A minibinder against a Bacteroidota protein-tyrosine-phosphatase

The binder covers a patch of loops and adjoining helices on a protein-tyrosine-phosphatase from Bacteroidota, where aromatic rings, prolines and other nonpolar side chains lie among charged ones. All structures and outcomes here are computed, not measured.

Target sequence: MKYLMVCLGNICRTPIAVGILRKKLADIGSSSEVDSCGFEPHHIGDSADTRALTVMTENGIDISDHRAKLFHPDNFKNFDLILAMDKFILDDIKRMAKSEDDLKKVDLLLNVQYPGMNCEVPDPYYGDTDGFHKTFDIIDKALDVLIEKYEK

Starting binder, 84 residues: QRLMSEAEFDAILDRELESIDNPDEREWLRLILPALYRRIRRRGNGGAGALAHVNYDALRRQQNVSEQFVEAMRQVFLKYLRHQ

Computed backbone of the complex, before any changes:
Amino acid sequence: MKYLMVCLGNICRTPIAVGILRKKLADIGSSSEVDSCGFEPHHIGDSADTRALTVMTENGIDISDHRAKLFHPDNFKNFDLILAMDKFILDDIKRMAKSEDDLKKVDLLLNVQYPGMNCEVPDPYYGDTDGFHKTFDIIDKALDVLIEKYEK
Amino acid sequence: QRLMSEAEFDAILDRELESIDNPDEREWLRLILPALYRRIRRRGNGGAGALAHVNYDALRRQQNVSEQFVEAMRQVFLKYLRHQ
């Protein structure tokens, strides 16, 4: 499987999601791949937010090599599942889809855990470090369900 | 402050896309930049100043884009900012 995590800035929620999922995949010996991207040109090349780095380090996960990049239309062919953190991002991805096959790959991350509920991962950017811990916990639980559904 | 209209933005984008030989790169910008414009518009031009701080070297390294792509993006942002 090839998973793509998408949020707006690619510096908070998605670096956390990539780090957690890569660790879970490694723990089960899966060869599935994970990447991330965003939609904000002014974050291109940025490392993860320092608060995200802190929460991830507390959990033994190193995301210091993360660099923000833009969503690319080729992502539809290069990935099997494209998971948006919120509805604004989901809508932007869907505007770029060229076929029903593209649209079938796209959903909200939390719909993996709560099908049809359209729950979102809140953007912690304007909050404090506690918001980043909550973001970590929300994503971690959803990715346990993703492993159950798509991995052995 | 006077917000750039969608027609004005589309005209700028269309003009700058003419400088790009690669049709996949033109299509990419045609998808990404209108979405960005809509976000800025929804915020009443909030956050538009960040367009002056794009790291084009990182764009080149990470996304394997041509100089034509980089220059087109840069010109769209400069013209948007000058409109202010």

The binder's second helix supplies much of the interface. Its Trp28 hydrogen-bonds to the backbone of target Phe71, its Leu31, Ile32 and Leu36 together cover target Pro73, Met96, Phe39 and Pro41, and its Arg39 pairs with target Glu40 and Asp92. Later segments meet target His42, Ile44, Lys69 and Leu70. Each step mutates the best design so far, the parent.

Step 1 puts methionine in place of Leu31, lysine in place of Arg38 and tryptophan in place of Phe77, which seems to hurt predicted binding badly. Met31 trades target Pro73 and Met96 for Arg95, and Trp77, in the fifth helix, loses target Pro41. Lys38 avoids the like-charge encounter with target Arg95, but the lost nonpolar packing probably outweighs any relief. The parent stays.

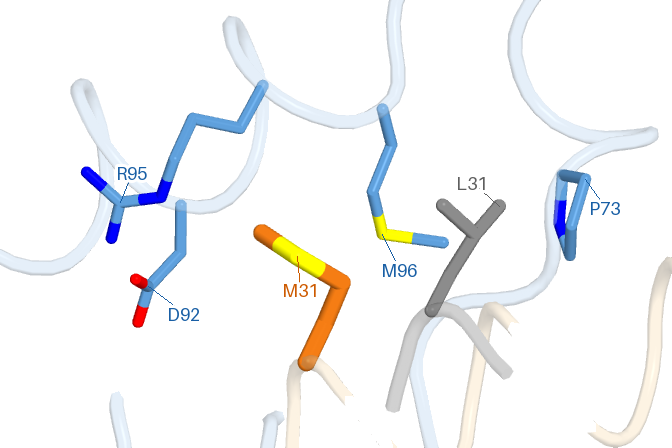
Methionine in place of Leu31, with the old side chain gray, the new one orange, and target Pro73, Asp92, Arg95 and Met96 blue. Throughout, dashed lines are the polar contacts of just the one model drawn; a bond that most other predictions lack is treated as absent in the text.

In step 2, with asparagine in place of Glu27 and proline in place of Arg38, predicted affinity declines from the parent's. Position 27 only grazes target Lys98 either way, Pro38 makes no lasting contact, and binder Arg39 loses its salt bridge to target Glu40. Proline cannot donate a backbone hydrogen bond and may disturb the second helix. Neither mutation is kept.

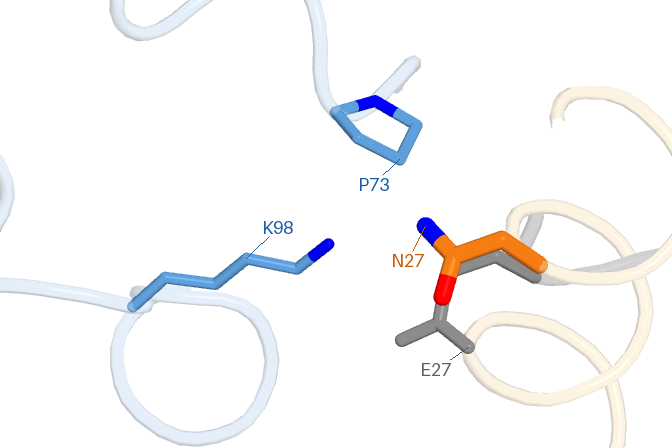
Asparagine in place of Glu27, with target Pro73 and Lys98.

Step 3 sets valine in place of Trp28, glutamate in place of Arg38 and tryptophan in place of Met73 against the parent, and the computed result is far worse. The variant cannot be placed reliably on the target, so its contacts are unreadable. Valine cannot reproduce the tryptophan's hydrogen bond or its spread over target Phe71, His72 and Pro73, a plausible cause, though the other mutations may contribute.

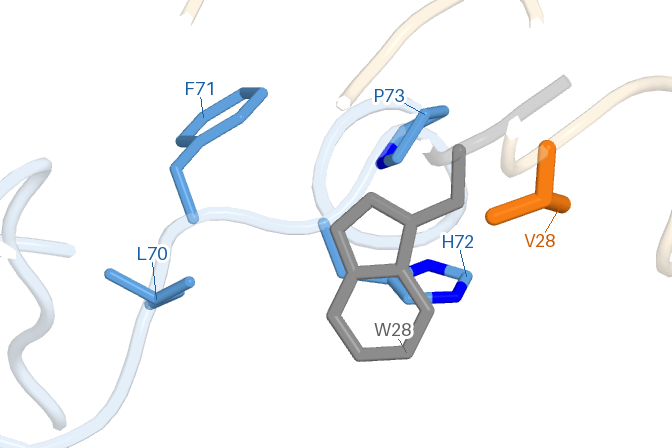
Valine in place of Trp28, with target Leu70, Phe71, His72 and Pro73.

Relative to the parent, step 4, with phenylalanine in place of both Ala35 and Leu36, is predicted to disfavor complex formation. Where alanine only brushed target Asp92, Phe35 lies against Leu8, Phe39 and Asp92. Phe36 keeps target Pro41 and adds Phe39 and Leu70. The extra contact does not explain the decline, though neighboring rings may crowd the second helix against the target. Both are dropped.

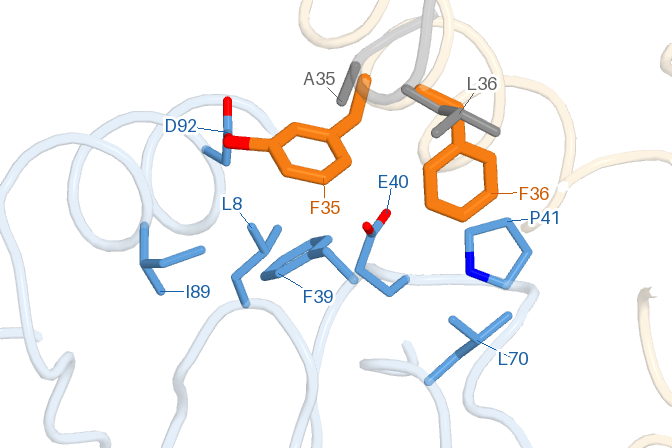
Phenylalanine in place of Ala35 and Leu36, with target residues including Leu8, Phe39, Pro41, Leu70 and Asp92.

Step 5 brings serine in place of Trp28, glycine in place of Ala35 and asparagine in place of Val54. Predicted affinity worsens sharply, and no dependable arrangement of the complex emerges. The ring at 28 is again missing, but glycine could also loosen the helix, and asparagine puts a polar group where valine covered target Pro41 and His42.

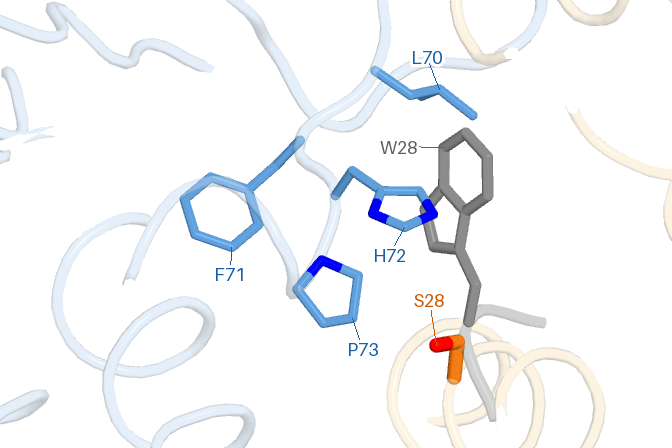
Serine in place of Trp28, with target Leu70, Phe71, His72 and Pro73.

The step 6 variant, with proline in place of Arg38, aspartate in place of His53 and phenylalanine in place of Val54, has far lower predicted affinity than the parent. In the binder's loop, Asp53 gives up a faint touch on target His42, while Phe54 keeps His42 but loses Pro41. Binder Phe77 also leaves Pro41, and Arg39 parts from target Glu40. Both loop and second helix may be unsettled, and the parent stands.

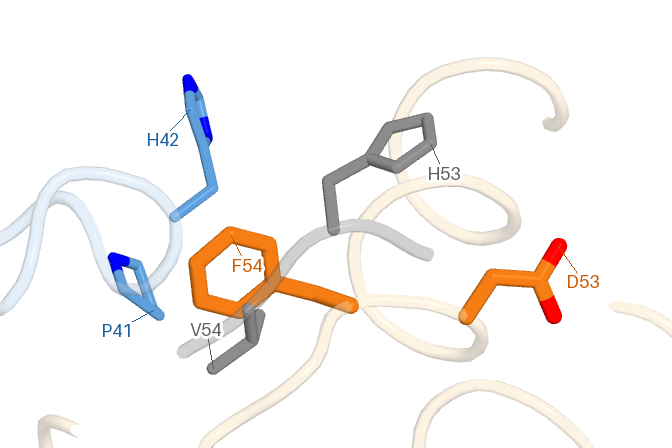
Phenylalanine in place of Val54 and aspartate in place of His53, with target Pro41 and His42.

Step 7 puts histidine in place of Asn55 and serine in place of Gln62, which seems to hurt predicted binding greatly. Gln62, in the fourth helix, skims target Ile44, Gly45 and Arg67 through Lys69, whereas serine reaches only Ile44. Binder positions 55 and 58 both lose touch with that isoleucine. These light contacts may help seat the fourth helix, and a new salt bridge from binder Arg43 to target Glu40 does not rescue the variant.

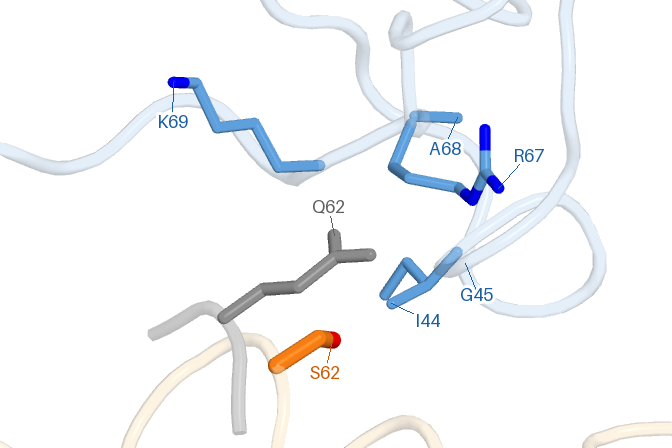
Serine in place of Gln62, with target Ile44, Gly45, Arg67, Ala68 and Lys69.

In step 8, with valine in place of Leu36 and leucine in place of Ala50, predicted affinity improves over the parent's. Position 36 still rests on target Pro41, and position 50, in the third helix, on target His42. Elsewhere, binder Glu27 and Ala35 gain target Lys98 and Phe39 respectively, and Arg38 pairs with target Asp92, although Arg39 loses its bonds to target Glu40 and the Phe39 backbone. Valine may let the helix settle, or leucine may cover the histidine better. Both go into the new parent.

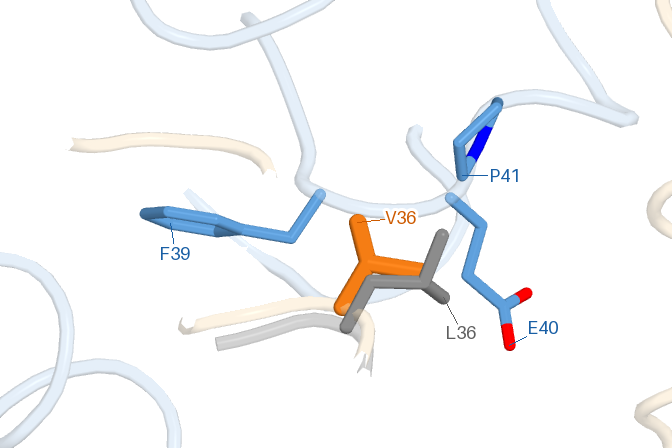
Valine in place of Leu36, with target Phe39, Glu40 and Pro41.

Step 9 compares tyrosine in place of Trp28 and arginine in place of Gln68 with this parent, and the computed result is worse. Tyrosine preserves the hydrogen bond to target Phe71 and the contact with His72 and Pro73, while position 68, in the fifth helix, stays off the target. Binder Gln63 slips from target Lys69, but the contacts offer no clear explanation. The pair is set aside.

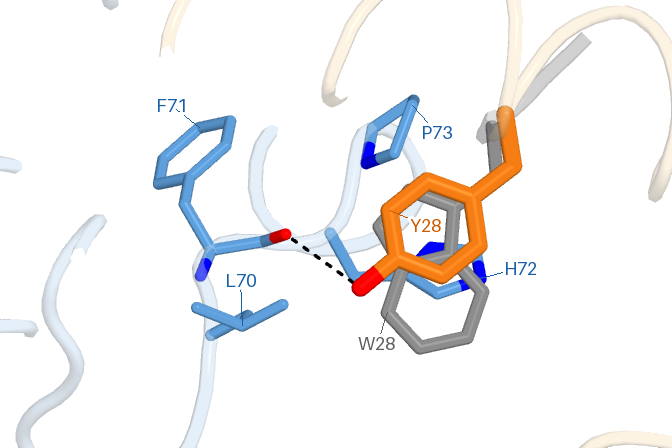
Tyrosine in place of Trp28, with target Leu70, Phe71, His72 and Pro73.

Relative to the parent, step 10, with glutamate in place of Arg43, arginine in place of Gln62 and tyrosine in place of Gln63, is predicted to disfavor complex formation strongly. Glu43 forfeits the parent's salt bridge to target Glu40, and Arg62 brings positive charge beside target Lys69. Tyr63 still hydrogen-bonds to the backbone of target Leu70 but no longer nestles against that residue. Mismatched charge is a likely contributor.

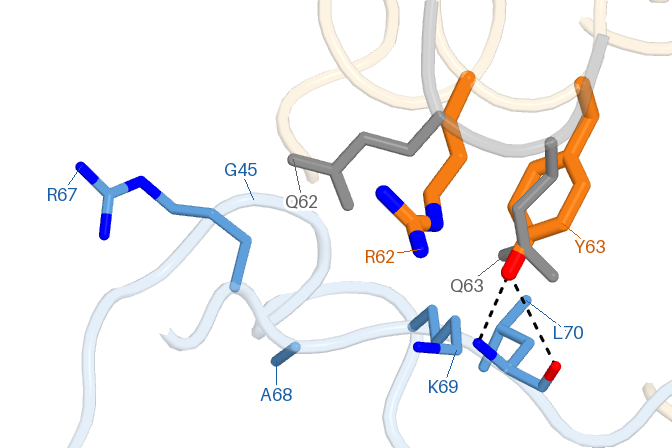
Arginine in place of Gln62 and tyrosine in place of Gln63, with target Gly45 and Arg67 through Leu70.

Step 11 brings isoleucine in place of Ala35 and alanine in place of Val70. Predicted affinity improves. Alanine at 35 met only target Phe39, while isoleucine also reaches Asp92, Arg95 and Met96, though binder Arg38 loses its salt bridge to Asp92. Binder position 70, in the fifth helix, has no stable contact before or after. Better filling at 35 is the natural reading, but it is not tested alone. Both mutations carry forward.

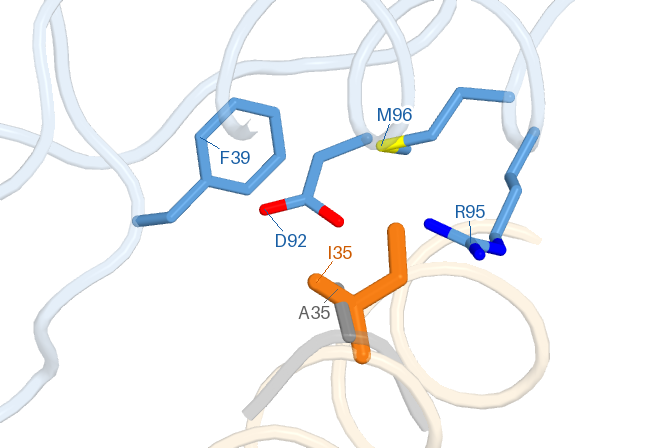
Isoleucine in place of Ala35, with target Phe39, Asp92, Arg95 and Met96.

The step 12 variant, with tyrosine in place of Trp28 and asparagine in place of Gln63, has predicted affinity similar to the parent's. Tyr28 keeps the hydrogen bond and adds packing against target Phe71 and Met96. The shorter Asn63 holds target Leu70 and its backbone but releases Lys69, which binder Gln62 picks up. The exchanges appear to balance, and the parent is unchanged.

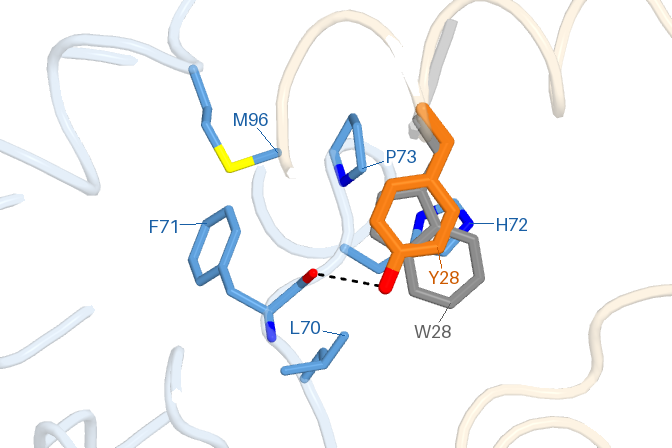
Tyrosine in place of Trp28, with target Leu70 through Pro73 and Met96.

Step 13 puts tyrosine in place of Trp28, asparagine in place of Pro34 and asparagine in place of Gln63, which seems to help predicted binding. Tyr28 and Asn63 behave as in step 12, and binder Arg39 switches from target Asp92 to Glu40. Only Asn34 distinguishes the two variants, so it makes the difference in this background, despite having no persistent target contact. Removing a proline may let the second helix adopt a better shape. All three mutations enter the parent.

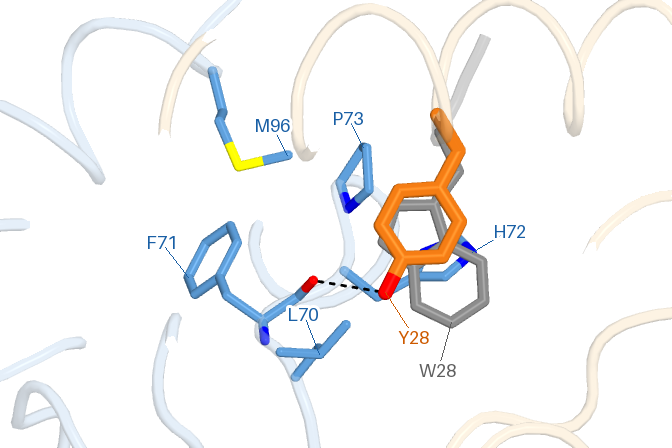
Tyrosine in place of Trp28, shown with target Leu70, Phe71, His72, Pro73 and Met96.

In step 14, with phenylalanine in place of Asn55 and tyrosine in place of Gln62, predicted affinity falls far below the parent's. The old residues lay near target Ile44 and against Lys69 respectively, but the variant has no trustworthy placement. This region may have little room for rings, though there are no contacts to confirm it.

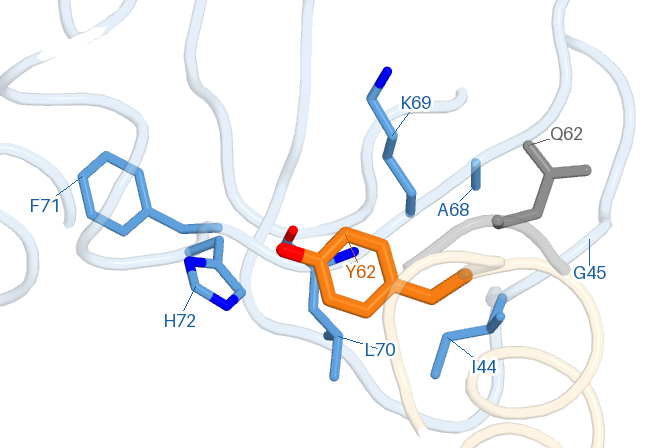
Tyrosine in place of Gln62, laid onto the parent's pose, with target residues including Ile44, Ala68, Lys69 and Leu70.

Step 15 compares valine in place of Leu31, proline in place of Val54 and histidine in place of Asn63 with the parent, and the computed result is far worse. The new residues retain target Met96, Pro41 and Leu70 respectively, and His63 adds target Lys69. The damage may be indirect, since binder Ile35 leaves target Met96 and Arg39 exchanges target Glu40 and the Phe39 backbone for Asp92. None is kept.

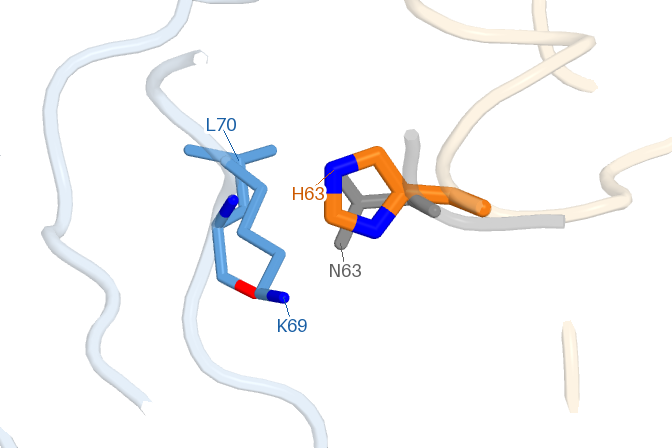
Histidine in place of Asn63, with target Lys69 and Leu70.

Relative to the parent, step 16, with aspartate in place of Leu31 and tyrosine in place of Val36, is predicted to disfavor complex formation. Asp31 gains a salt bridge to target Lys98 but abandons Met96, and Tyr36, for all its bulk, rests on target Pro41 just as valine did. The ion pair may be poor compensation for nonpolar contact, and the parent stays.

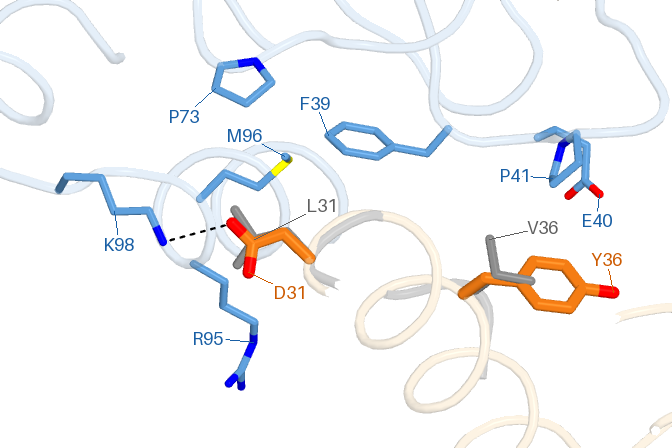
Aspartate in place of Leu31 and tyrosine in place of Val36, with target residues including Pro41, Met96 and Lys98.

The best design overall comes from step 13 and carries Tyr28, Asn34, Ile35, Val36, Leu50, Asn63 and Ala70. It is predicted to bind far better than the start, with a confidently modelled interface.

Final sequence: QRLMSEAEFDAILDRELESIDNPDEREYLRLILNIVYRRIRRRGNGGAGLLAHVNYDALRRQNNVSEQFAEAMRQVFLKYLRHQ

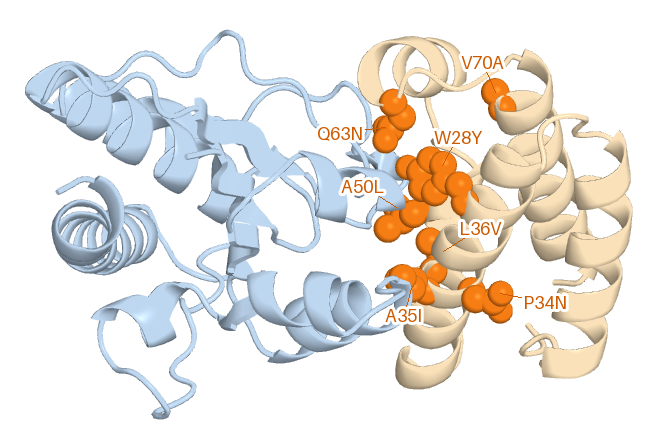
The whole final complex, with the target pale blue, the binder pale orange and side chains that differ from the start as orange spheres.

For this target, the predictions favor a second helix free of proline at 34 and 38, with tryptophan or tyrosine at 28 to donate a hydrogen bond to the backbone of target Phe71 and cover His72 and Pro73. Aliphatic residues follow, with binder Leu31, Ile32, Ile35 and Val36 lying across target Met96, Phe39 and Pro41, and arginines at 39 and 43 suit the acidic surface around target Glu40. Beyond that helix, the favored design sets Leu50 on target His42, Val54 and Phe77 on target Pro41, Ala58 and Leu59 on target Ile44, and amide side chains at 62 and 63 along target Lys69 and Leu70.

The predictions disfavor variants with a small residue at 28, rings at 36 or 55, positive charge beside target Lys69, or the tested replacements for binder Leu31, Arg38, Val54 and Gln62. Those mutations always came with others, so each is a caution rather than an isolated effect.